Designing a Minibinder for a Winged Helix Protein

How can a small helical protein grip a surface that is largely charged and polar? The site on this winged helix DNA-binding domain-containing protein from Methanococcus maripaludis mixes many acidic side chains with histidines and a few greasy groups. A binder must cover the greasy parts without depriving the charges of water or a partner.

Target sequence: MLIETLGKKHVREILDLLNFHERVYFGEICEHVAINKGNLSKILNLLVSFKILKKEEEEEGKKLNKTYYSLTDFGKEAYSLYDIEKEIENKYSFE

Starting binder, 94 residues: MRDPEEMSAEELYNEAMRVAREVRRNYEEAKRLVKGDEAGLREKIRRFGRKVDYMEKLIRKAKSKKLLQRTLRRLREVLRELIAFLERVIAEQQ

The binder's helices 2 and 3 and the loop between them face the target. Mutations always refer to the binder, and each is made on the working design, the best so far. All structures and binding effects here are computed, and none has been tested by experiment.

1. Y54 in helix 2 packs against the target's D16. What happens with Y54R, which puts a positive charge by that acid? Result: Predicted affinity decreases. The model finds no reliable binding arrangement, so the cause is unclear, but an opposite charge nearby is evidently not enough.

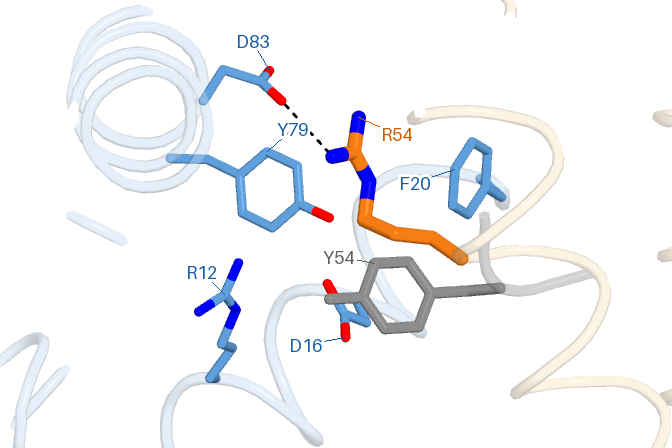
Y54R near target R12, D16, F20, Y79 and D83, with the old side chain gray, the new one orange and target residues blue. Throughout, dashed lines are the polar contacts of just the one model drawn; the description keeps to bonds found in a majority of the models.

2. The loop residue S64 hydrogen bonds to the target's E31, with its backbone taking part. How does S64K compare? Result: It is predicted to bind far worse, and cannot be placed on the target with confidence. Serine's short hydroxyl may provide a geometry that a long, flexible lysine cannot.

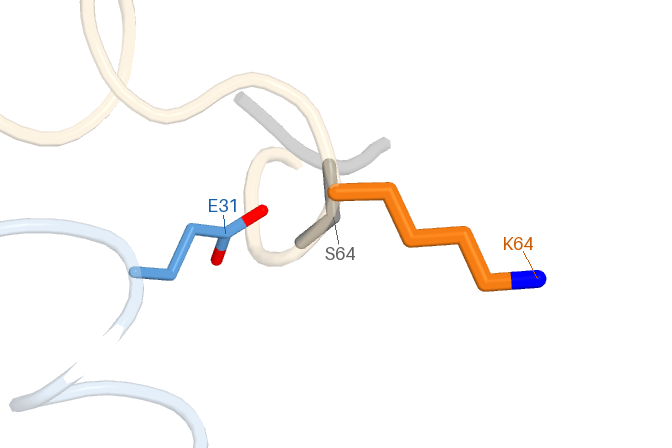
S64K beside target E31, with the variant laid onto the earlier design's pose.

3. R70 in helix 3 packs on the target's E28, forms a salt bridge with it and hydrogen bonds to the backbone of target R23. What does R70K do? Result: The modelled interface improves, and this becomes the working design. Lysine keeps those interactions and also packs on target H21, so its smaller charged tip may fit better. Elsewhere, binder Y54 gains a hydrogen bond to target H32, and binder L58 trades target L17 for H21.

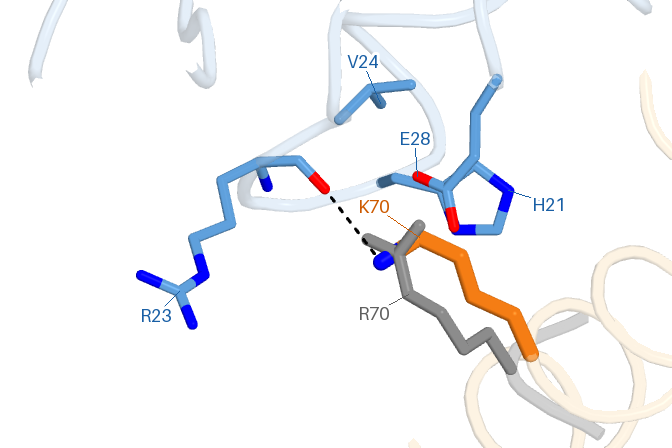
R70K among target H21, R23, V24 and E28.

4. M55 in helix 2 rests on the target's F20. How does M55Y, setting ring against ring, fare? Result: It ranks far lower. Tyrosine packs on target F20 and H21 and hydrogen bonds to the F20 backbone, but the binder shifts and its R50 leaves target Y79 and S80. The rigid ring probably gains local contacts at the expense of the wider fit.

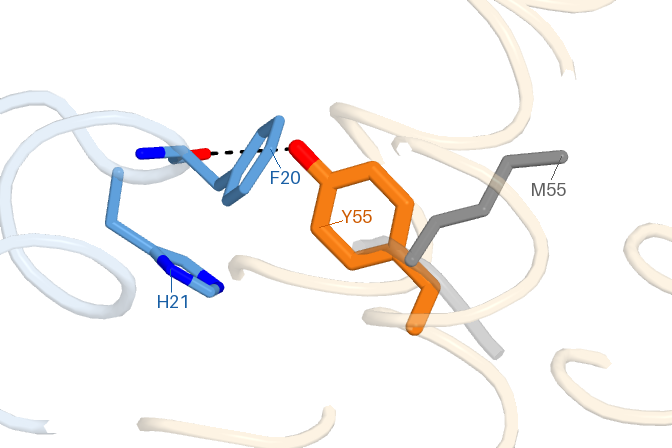
M55Y next to target F20 and H21.

5. L58 in helix 2 lies against the target's F20 and H21. What follows from L58E? Result: The mutation is predicted to be harmful. Glutamate keeps that packing and hydrogen bonds to target H21 and H32, while the backbone of binder S64 loses its bond to target E31. The new bonds probably do not repay the cost of partly burying a charge.

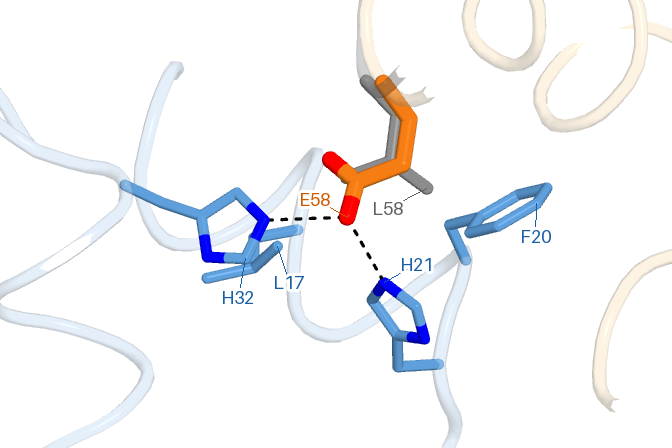
L58E among target L17, F20, H21 and H32.

6. L75 in helix 3 also touches the target's F20. How does the shorter side chain of L75V serve? Result: Predicted affinity decreases. Valine still reaches F20, so the contacts explain little, though it may fill the space less well and is generally less suited to helices.

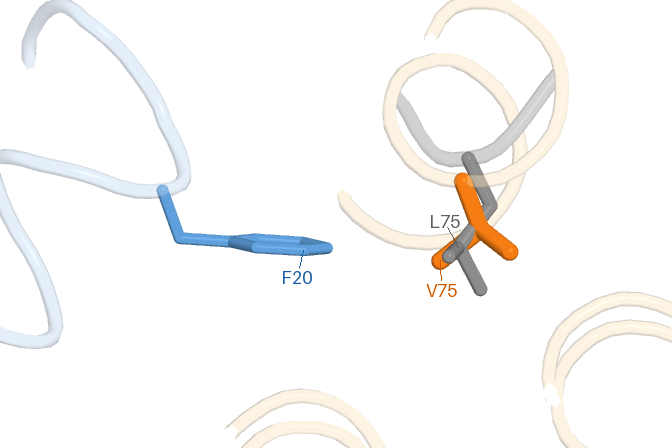
L75V beside target F20.

7. R74 in helix 3 packs on the target's F20 and H21 and hydrogen bonds to the F20 backbone. What is the effect of R74K? Result: It ranks about the same, and the working design keeps arginine. Lysine still packs on F20, and its salt bridge with target E22 may offset the lost hydrogen bond and H21 contact.

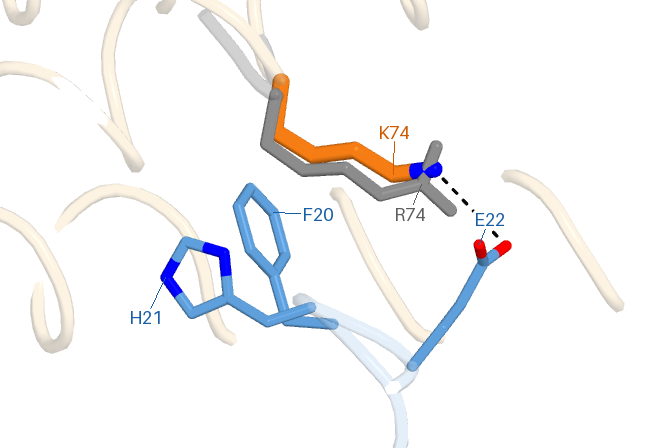
R74K near target F20, H21 and E22.

8. K70 links the target's H21, E28 and R23 backbone. What does a small polar residue do here, in K70S? Result: The modelled interface deteriorates. Serine only grazes H21, and binder S64 loses its hydrogen bonds to target E31. Reach and charge at position 70 seem to help hold the nearby loop against the target.

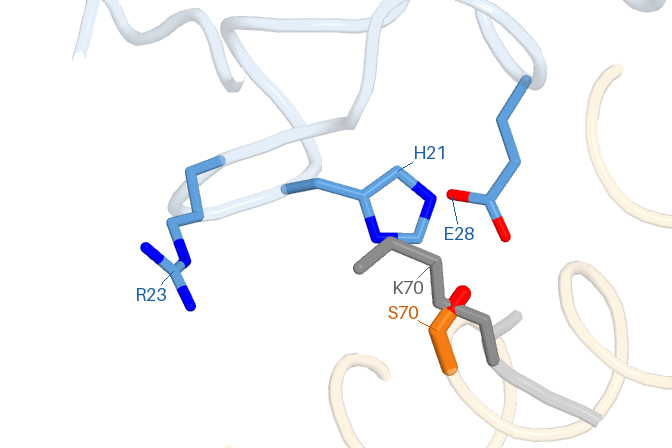
K70S near target H21, R23 and E28.

9. Y54 now packs on the target's D16 and H32 and hydrogen bonds to H32. What comes of Y54S? Result: This design is predicted to bind better and becomes the working design, carrying R70K+Y54S. Serine touches only D16, and binder L58 moves from target H21 back to L17. Since arginine also trails tyrosine, a small residue may let helix 2 settle more comfortably.

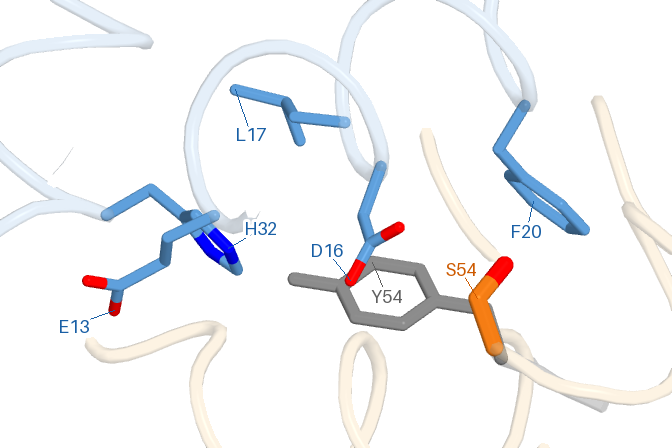
Y54S with target E13, D16, L17, F20 and H32.

10. The binder's L12, in helix 1, has no lasting contact with the target. Does L12I matter? Result: It is predicted to be harmless but no help, so leucine stays. Isoleucine makes no steady contact either, which fits a conservative swap away from the interface.

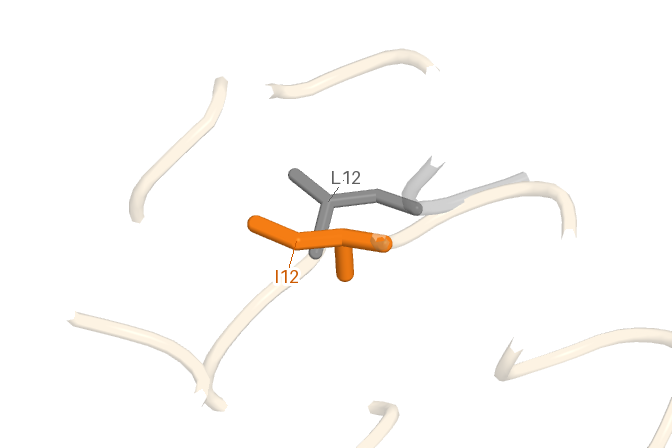
L12I, with no target residue close enough to be drawn.

11. R50 in helix 2 packs on the target's Y79, S80 and D83 and forms a salt bridge with D83. How does R50H perform? Result: It ranks lower. Histidine loses S80 and offers D83 a hydrogen bond in place of the salt bridge. Binder R46 pairs with D83 instead, but apparently cannot make up for the lost reach and charge.

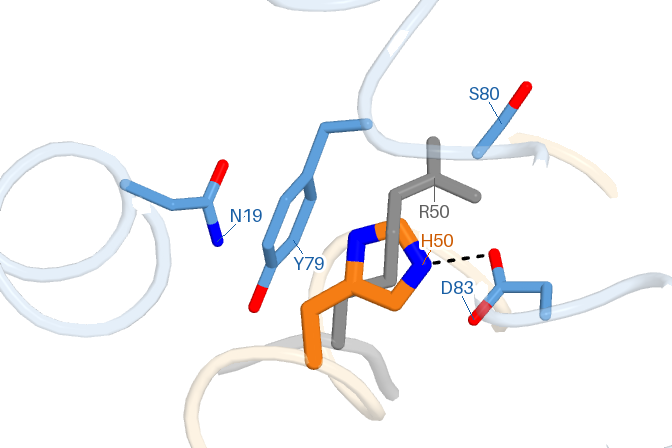
R50H near target N19, Y79, S80 and D83.

12. L67 in helix 3 packs on the target's E28. What does L67V change? Result: Predicted affinity decreases sharply. Valine contacts target E31 and H32 instead, and binder K61 stops packing on H32. A shorter residue branched close to the backbone may disturb the fit beside the loop, though these contacts hardly explain so large a drop.

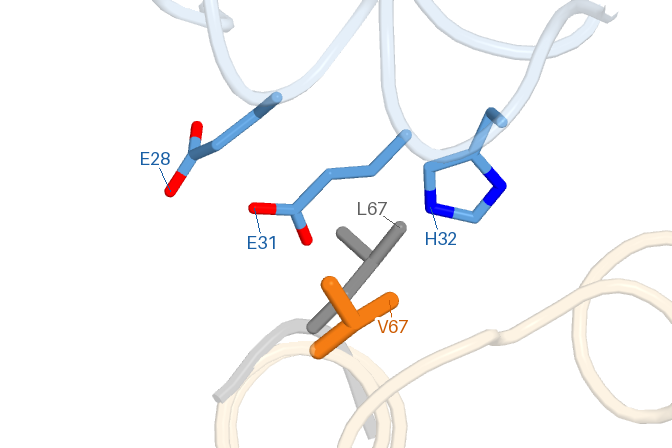
L67V among target E28, E31 and H32.

13. D53 in helix 2 forms a salt bridge with the target's K86 but also sits near the like-charged target D83. What if D53Q removes the charge? Result: The ranking is essentially unchanged, and aspartate stays. Glutamine only brushes target R12, Y79, D83 and K86. Losing an attraction and a repulsion together may roughly cancel.

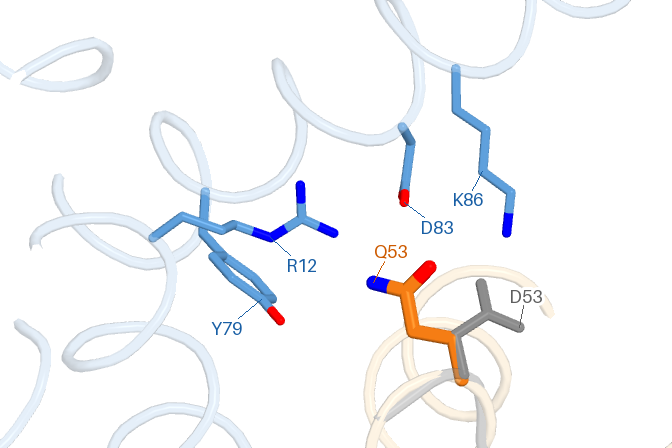
D53Q near target R12, Y79, D83 and K86.

14. L58 now packs on the target's L17, F20 and H32. How does its isomer do, in L58I? Result: The mutation is predicted to be helpful, and the working design becomes R70K+Y54S+L58I. Isoleucine keeps L17 and F20 but leaves H32, whose backbone gains a hydrogen bond from binder K61. Taken with the glutamate result, this suggests a hydrophobic spot where shape also counts.

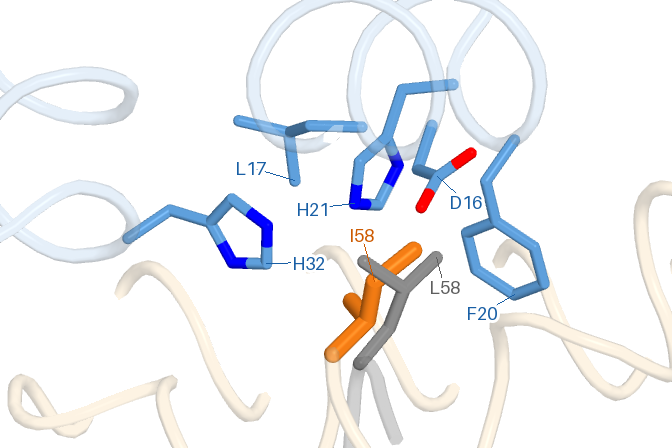
L58I with target D16, L17, F20, H21 and H32.

15. K70 still packs on the target's H21 and E28, with polar links to E28 and the R23 backbone. How does the hydrophobic K70I compare? Result: It is predicted to bind worse. Isoleucine makes only faint contact with H21 and E28, and the backbones of binder K63 and S64 lose their bonds to target E31. As with serine, the missing long, charged side chain is the likely cause.

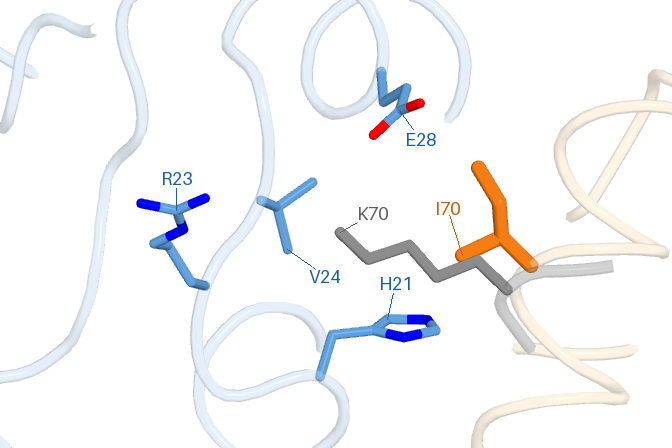
K70I near target H21, R23, V24 and E28.

16. M55 continues to pack on the target's F20. What happens with M55L, a hydrophobic residue of similar size? Result: The modelled interface deteriorates badly. Leucine touches F20, but the binder shifts, parting its R50 from target Y79 and S80 and its D53 from target K86. Tyrosine also moves the binder, so methionine's flexible, unbranched shape seems to be what fits.

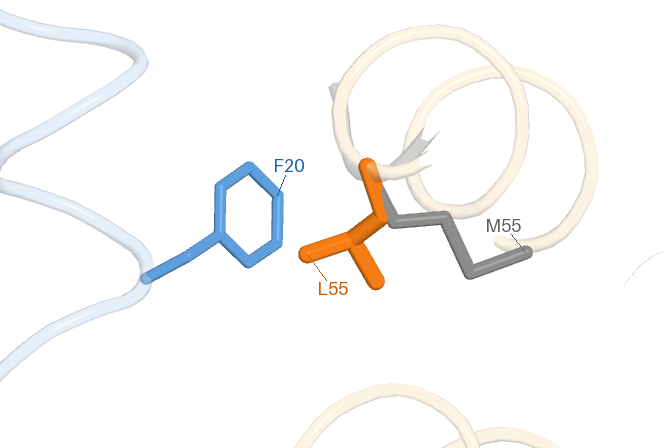
M55L beside target F20.

17. K51 in helix 2 lies against the target's F20. What does an aromatic partner bring, in K51F? Result: The design ranks far lower, with no dependable placement on the target. Contacts therefore give no explanation, though a rigid ring may crowd F20 where lysine can bend aside.

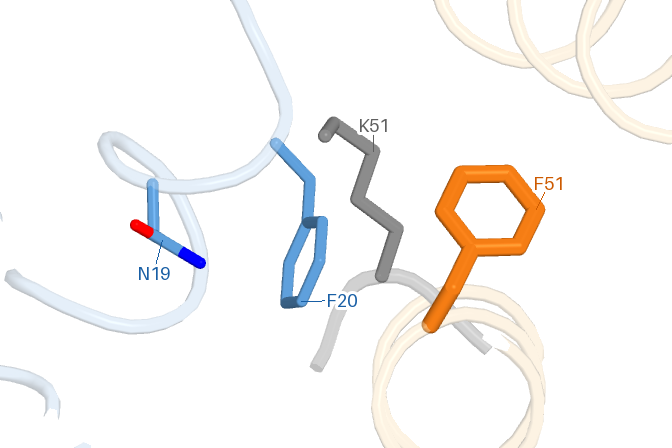
K51F near target N19 and F20.

The best design overall is R70K+Y54S+L58I. It ranks far higher than the starting binder, and its interface is modelled with confidence.

Final sequence: MRDPEEMSAEELYNEAMRVAREVRRNYEEAKRLVKGDEAGLREKIRRFGRKVDSMEKIIRKAKSKKLLQKTLRRLREVLRELIAFLERVIAEQQ

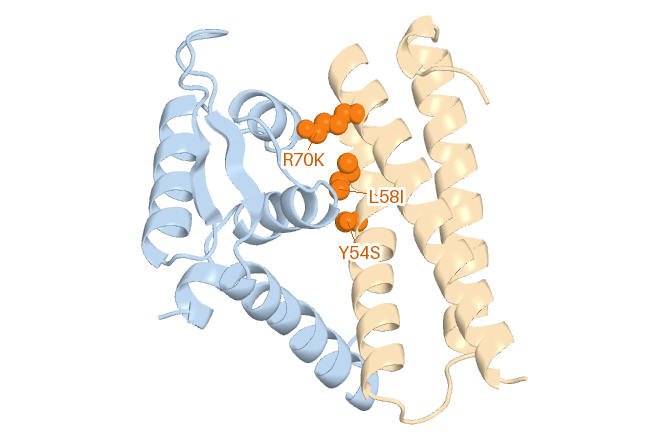
The final complex, with the target pale blue, the binder pale orange and the side chains that differ from the start as orange spheres.

What does this target want from a binder? The predictions favor a close fit around the target's F20, supplied by binder K51, M55, I58, R74 and L75. Among the residues tried, they prefer flexible lysine at 51 and methionine at 55, hydrophobic isoleucine at 58 and leucine at 75. Either arginine or lysine serves at 74, and small serine does best at 54.

Around that center, the predictions favor well-placed partners for the target's acids: arginine at 50 for D83, lysine at 70 for E28, and serine at 64 for E31, with leucine at 67 packing alongside. The charge at binder position 53 appears dispensable.

The models argue against rings at 51 or 55, leucine at 55, an acid at 58, valine at 67 or 75, and short, uncharged residues at 50 or 70. They also discourage adding a long positive side chain at 54 or 64 merely because a target acid lies nearby.